Target, an SGNH hydrolase-type esterase domain-containing protein: MVGDELIAGVGDAKGLGWVGRVVARTRFPGTAMVFPLAIPGETTTAMSQRWDLESAKRFHPDPESDNRLVIALGRHDLDAGLSVARSRLNLANVLDVAEQRRLPVFVVGPPPGRPEDSDRLAELSGAFADVANRRRVPYVDTFTPLVTHEQWLADLATGVGGYPGQAGYGLMAWLVLHTGWHAWLGLPDDVT

Starting minibinder, 63 residues: MKKLKLTKREQVVFDFFASFLKGLTKKQKRKIVREALEFLDDGFGGVDVSDKMVDKKMKEVEQ

Here is the predicted structure of the unmutated complex.
Amino acid sequence: MVGDELIAGVGDAKGLGWVGRVVARTRFPGTAMVFPLAIPGETTTAMSQRWDLESAKRFHPDPESDNRLVIALGRHDLDAGLSVARSRLNLANVLDVAEQRRLPVFVVGPPPGRPEDSDRLAELSGAFADVANRRRVPYVDTFTPLVTHEQWLADLATGVGGYPGQAGYGLMAWLVLHTGWHAWLGLPDDVT
Amino acid sequence: MKKLKLTKREQVVFDFFASFLKGLTKKQKRKIVREALEFLDDGFGGVDVSDKMVDKKMKEVEQ
């Protein structure tokens, strides 16, 4: 997995975040290794420069191994002053390289943040969804279901540094698990 | 302590999880309701995840 500090579960007292909760509910058919390559403040520009080399260092070299990529970022593109067009292009380029390499990709969109950023973040989430959908890459919209959700807003209001807590990360994990996660892994939903 | 009733906050979160039940069979809904209660227990603690609680919430969501 590559992304910002949210994939490390910042703000979660249990240290699970949404990644730990999703993995705990996934019945892998054998040994599975998950590497959250979180960088605080990660932008699509920075991710586009490191994802290939850093993910390759974690992939199993055996050609029979099932190596996959999860991308989860976007909110820090706003703070860096990236246009939606630039962010769209950065994601598109990563997905196109991954497709050429037959590397399966799953994208988790940026969840809501500060209220003043909501319009820009909605536009960014829509752009990421469009980029992923045109390439038949699964995309989880974590913005739209959570932007007005009482528990998500309460977590951000009371959380240290404006990060979600246990309940908020649970909402994200639920969205991931129920928006194509098992199908992307080729697993039956009935088994989980 | 186990609770046979969700708090207001827990119910708000349960309703979010339960919004994914649309169009599912009764068996599939029951599985999701149990998963939802388990997520609530993880997030808030002290949430009853027994078959009795699952049956109670199933009746509520099937109305």

The site centres on a target helix that presents L171, W174, L175 and H178. One flank holds P145, L146, H149 and Q151, and another the basic residues K14, R21 and R25. The binder covers this surface with F16, F17 and F20 from its helix 1 and with I32, E35, A36 and F39 from its helix 2, where E38 and D42 also pair with the basic flank.

Nothing here is measured: every structure and every effect on binding is a model's prediction.

## Design 1: R9N+E35D+A36V+E38D

Binder R9, in helix 1, only grazes target Q151 and A154. In helix 2, E35 and A36 rest on target W174, E35 hydrogen-bonds to H178, and E38 forms a salt bridge with R25.

With these mutations, the binder likely ranks far below the starting design, which remains the current lead. No reliable pose emerges, so any explanation is inference. Aspartate is a carbon shorter than glutamate and may fall short of its partners, while valine may crowd W174.

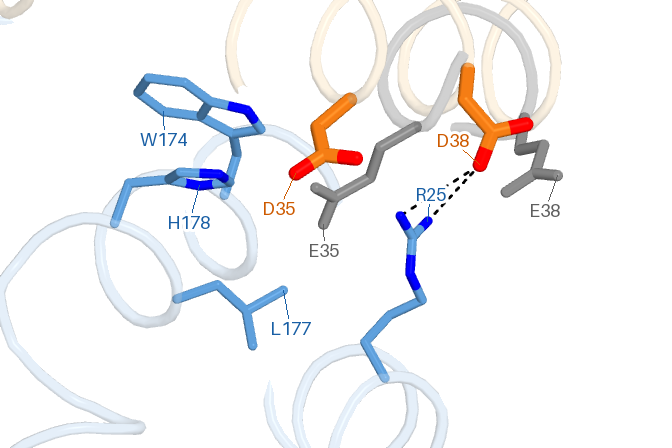
Binder E35D and E38D beside target R25, W174, L177 and H178, with old side chains gray, new ones orange and target residues blue. Only one of the repeated predictions is pictured each time, with dashes for its possible hydrogen bonds; a bond that most other predictions lack is treated as absent in the text.

## Design 2: K3R+F16L+F17H+I32L

Binder K3 lies in a loop with no lasting target contact. F16 sits among target P145, L146, H149, L171 and L175, F17 touches L171 and W174, and I32 also meets W174.

This binder is predicted to be a far weaker hit than the current lead, and it cannot be placed with confidence. Trading phenylalanines for a smaller leucine and a more polar histidine plausibly thins the hydrophobic face, though no mutation can be blamed alone.

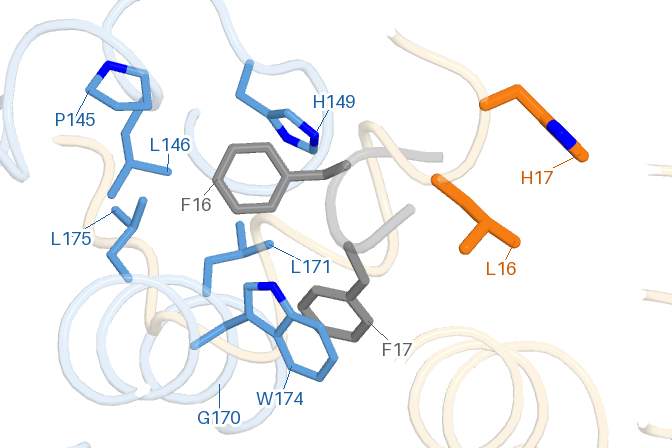
Binder F16L and F17H, laid onto the earlier pose, with target P145, L146, H149, L171, W174 and L175.

## Design 3: V13L+E35L+G43E

Binder V13, in helix 1, touches target Q151. In helix 2, E35 contacts W174 and H178, while G43 just brushes Q166.

My guess from the model is that V13L+E35L+G43E strengthens binding, and it becomes the current lead. L13 now reaches target A167 and L171 as well. L35 gives up the H178 hydrogen bond and lies against W174 and D190. E43 forms a salt bridge with target R21 and hydrogen-bonds to Q166, with backbone hydrogen bonds to K14 and Q166.

Nearby, binder D42 replaces E38 as the partner of target R25, and F39 loses A173 and L177. Longer hydrophobic reach and another acid at the basic flank probably outweigh the losses.

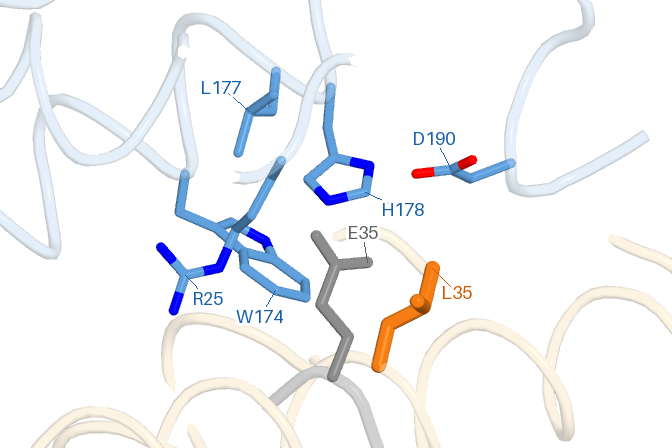
Binder E35L with target R25, W174, L177, H178 and D190.

## Design 4: L24N+K31I+E43D

Binder L24, in the loop between the helices, touches target V191. K31, in helix 2, contacts V191 and D190 and hydrogen-bonds to the D190 backbone. E43 engages K14, R21 and Q166.

With L24N+K31I+E43D, the binder likely ranks far below the current lead. Its pose is uncertain. Isoleucine cannot supply lysine's side-chain hydrogen bond, asparagine is a more polar neighbour for V191, and the shorter acid may miss R21.

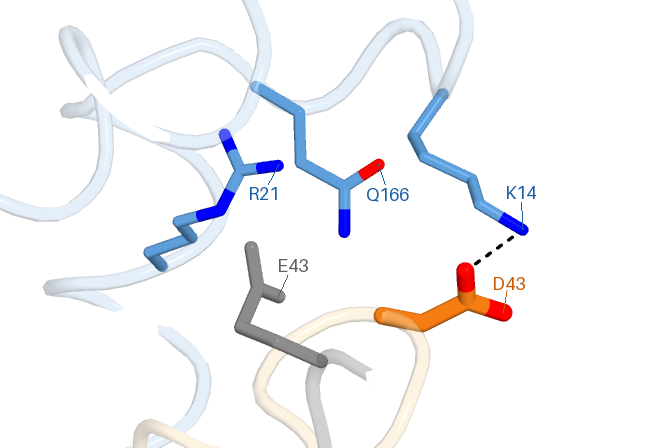
Binder E43D with target K14, R21 and Q166.

## Design 5: F16K+F17I

Binder F16 occupies the target patch around L146, L171 and L175. F17 leans on W174 and makes a backbone hydrogen bond to it.

The prediction is a far weaker hit than the current lead, with no dependable pose. Burying a charge among nonpolar side chains is costly, which makes K16 a suspect, and isoleucine may also cover W174 less well than a flat ring does.

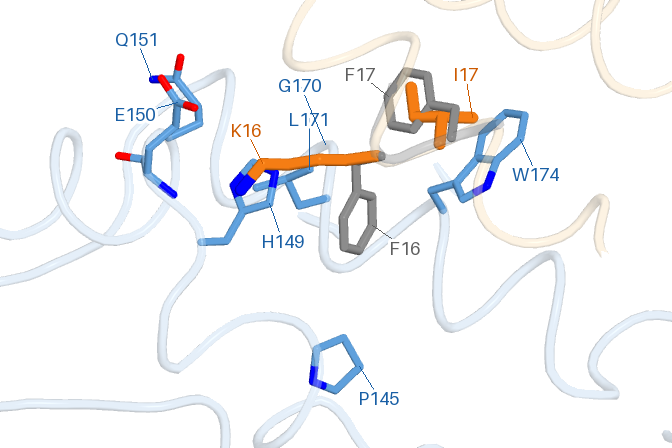
Binder F16K and F17I, laid onto the earlier pose, with target P145, H149, E150, Q151, G170, L171 and W174.

## Design 6: V12L+I32L

Binder V12, in helix 1, touches target E150. In the current lead, I32 touches V191.

I expect V12L+I32L to strengthen binding greatly, and it becomes the current lead. L12 adds target Q151, and L32 reaches W174 while keeping V191. Elsewhere, binder K8 gains a salt bridge with E150, R9 meets A167 and F16 meets W174, although K31 loses its hydrogen bond to D190.

Both mutations replace a side chain branched close to the backbone with leucine, which suits helices better and may fit this surface more closely. I32L also appears in design 2, suggesting that its companions explain the drop there.

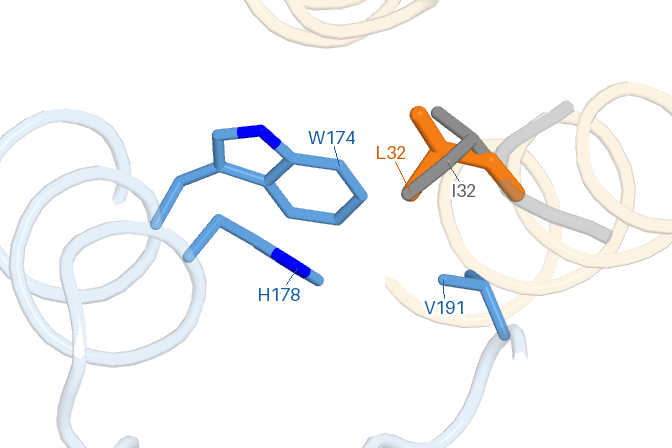
Binder I32L with target W174, H178 and V191.

## Design 7: F20I+E43I

Binder F20 spans target W174, L175 and H178, while E43 pairs with R21 and hydrogen-bonds to K14 and Q166.

With F20I+E43I, the binder likely ranks far below the current lead. I20 loses target L175. I43 keeps the backbone hydrogen bond to K14 and touches Q166 and G170, but the R21 salt bridge is gone. Reduced coverage and the missing charge probably cost more than is recovered by binder F17 meeting L171 and E38 pairing with R25.

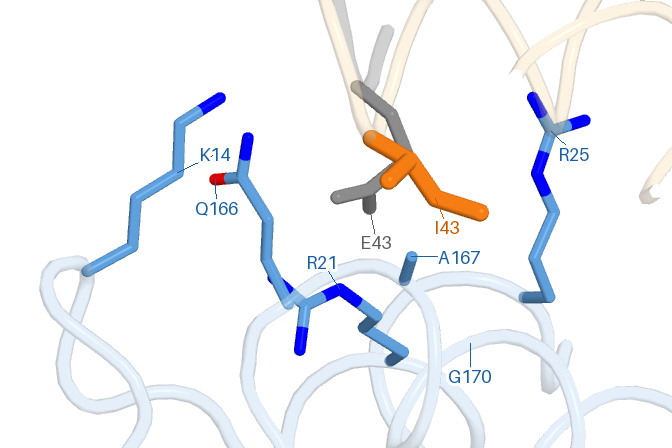
Binder E43I with target K14, R21, R25, Q166, A167 and G170.

## Design 8: L12H+K31W+F39D

Binder L12 contacts target E150 and Q151, K31 touches V191, and F39 lies across R25, G170 and W174.

This binder is modelled as a far weaker hit than the current lead, and no clear pose is found. Aspartate might seem suited to nearby R25, but it cannot replace a ring against G170 and W174. The bulky W31 and polar H12 may contribute too.

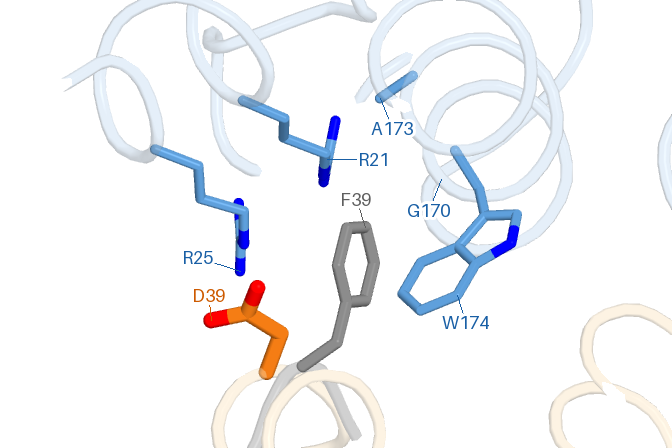
Binder F39D, laid onto the earlier pose, with target R21, R25, G170, A173 and W174.

## Design 9: R9S+L12K+E43I

Binder R9 rests on target Q151 and A167, L12 on E150 and Q151, and E43 holds its links to K14, R21 and Q166.

My guess from the model is that this set sharply weakens binding relative to the current lead. S9 hardly reaches Q151, and I43 touches only Q166. K12 forms a salt bridge with target E150, but binder K8 loses its own. The new charge pair therefore looks like an exchange that does little to offset the other losses.

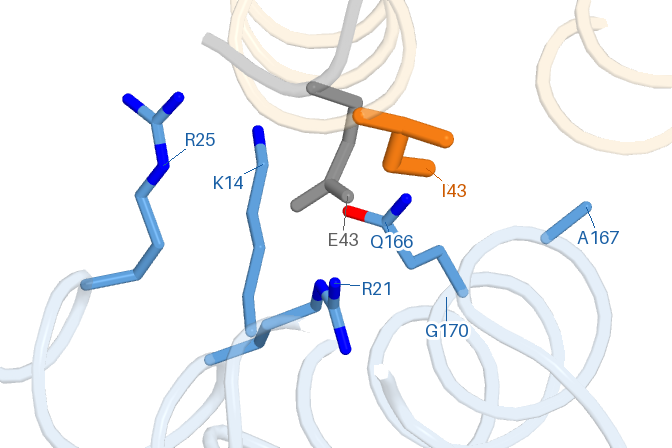
Binder E43I beside target K14, R21, R25, Q166, A167 and G170.

## Design 10: R9E+L21A+F44Y+V47I

Binder R9 contacts target Q151 and A167, and F44, in helix 2, touches Q166. Neither L21 in helix 1 nor the loop residue V47 has a persistent target contact.

With these mutations, the binder likely ranks above the current lead, and so replaces it. E9 and Y44 keep the same partners, and A21 and I47 still have none, so the mutated residues' contacts do not explain the gain. Binder F17 does add target G170 and L171, and F39 adds A173, perhaps because the helices settle differently.

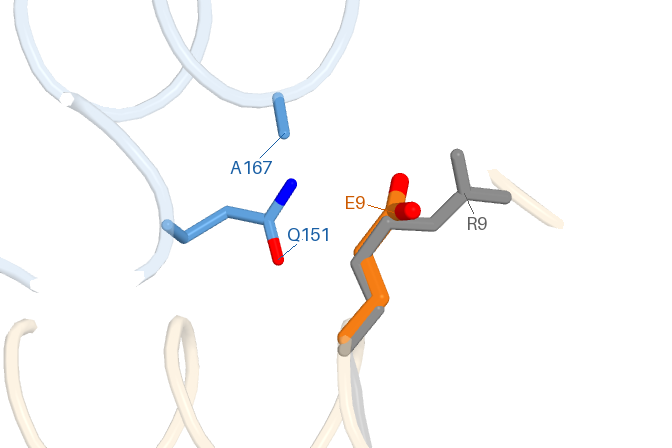
Binder R9E with target Q151 and A167.

## Design 11: E9D+L32F+Y44F

Binder E9 touches target Q151 and A167, L32 sits against W174 and V191, and Y44 meets Q166.

The result is a far weaker predicted hit than the current lead. D9 loses target A167, F32 adds H178, and F44 keeps Q166. Along helix 1, K8 loses its E150 salt bridge, L12 loses Q151 and F17 loses G170. The shorter acid or the larger ring may displace that helix, a reminder that a local gain in contact can accompany a looser interface.

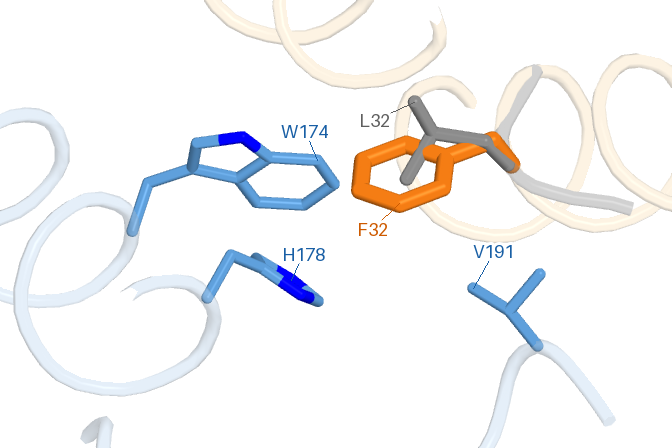
Binder L32F with target W174, H178 and V191.

## Design 12: L13V+F16A

Binder L13 covers target Q151, A167 and L171. One helical turn along, F16 contacts P145, L146, H149, L171, W174 and L175.

I expect L13V+F16A to weaken binding greatly against the current lead. The model offers no trustworthy pose. Shrinking both neighbours probably leaves a gap over L171 and the surrounding nonpolar patch.

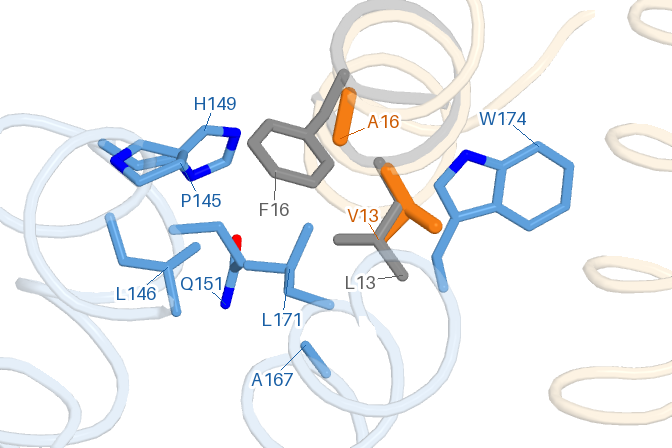
Binder F16A and L13V, laid onto the earlier pose, with target P145, L146, H149, Q151, A167, L171 and W174.

## Design 13: F17V+F20W

Binder F17 lies on target G170, L171 and W174, and F20 on W174, L175 and H178.

With F17V+F20W, the binder likely ranks far below the current lead. V17 keeps only W174, while W20 loses it. In helix 2, A36 also leaves target W174, and K31 and L32 leave V191. Valine may be too small for its place and tryptophan large enough to shift its neighbours, but the effects cannot be separated here.

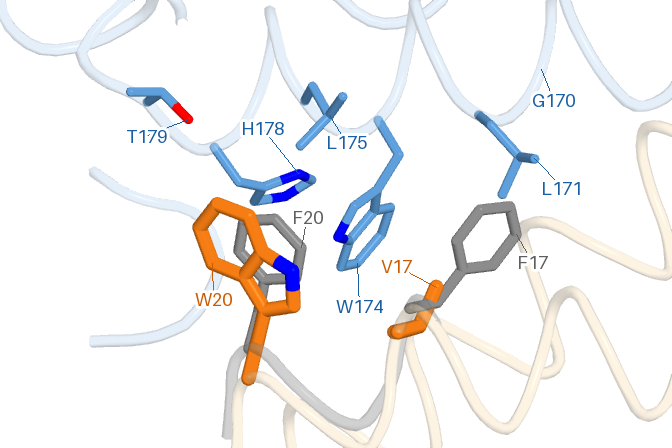
Binder F20W and F17V with target G170, L171, W174, L175, H178 and T179.

## Design 14: F17N+K31F

Binder F17 covers target G170, L171 and W174, and K31 touches V191.

The computed outcome is a far weaker hit than the current lead. N17 touches and hydrogen-bonds to W174 but gives up G170 and L171, while F31 contacts D190 and V191. Binder L13 also loses L171, Q28 loses V191 and F39 loses A173. A polar contact seems a poor substitute for a buried ring.

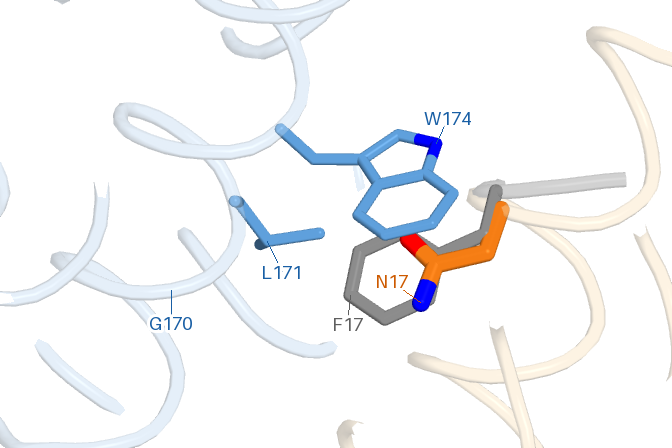
Binder F17N with target G170, L171 and W174.

## Design 15: L12G+F17N+K31H+D42L

Binder L12 contacts target E150 and Q151, F17 covers G170, L171 and W174, K31 touches V191, and D42 pairs with R25.

My guess from the model is that these mutations leave binding much weaker than in the current lead. G12 makes a backbone hydrogen bond to target H149 in place of its packing, N17 keeps only W174, H31 hydrogen-bonds to the D190 backbone, and L42 touches R25 without a charge pair. Salt bridges form from binder E38 to R25 and from E43 to K14, while the one from K8 to E150 disappears. Lost packing, and glycine's tendency to loosen helices, probably outweigh the new polar links.

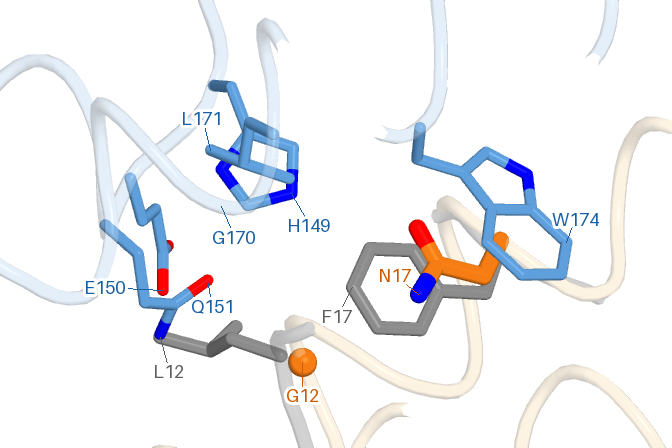
Binder F17N and L12G with target H149, E150, Q151, G170, L171 and W174.

## What the target favors

The best predicted binder is design 10: MKKLKLTKEEQLLFDFFASFAKGLTKKQKRKLVRLALEFLDDEYGGIDVSDKMVDKKMKEVEQ

It carries R9E+V12L+V13L+L21A+I32L+E35L+G43E+F44Y+V47I and is predicted to rank far above the start, with a confidently modelled interface.

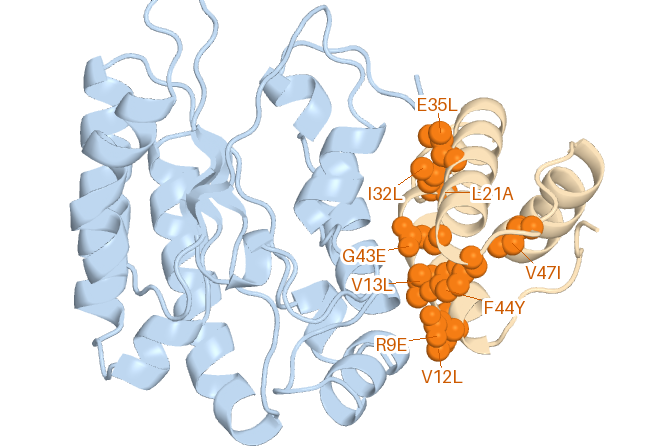
The whole final complex, with the target pale blue, the binder pale orange and side chains that differ from the start as orange spheres.

The predictions favor a hydrophobic face over target L171, W174 and L175, carried by binder F16, F17, F20 and F39. Around them, they favor leucines at 12, 13, 32 and 35, with a small alanine at 36. At the rim, the preferred design matches charges: binder E43 with target R21, D42 with R25, and K8 with E150.

Because the mutations always come in groups, each positional preference is an inference. Taken together, the predictions argue against shrinking the central phenylalanines or making them polar, putting bulkier rings at 20 or 32, and shortening or neutralizing E43. They favor keeping the central packing intact over trading it for new hydrogen bonds or salt bridges.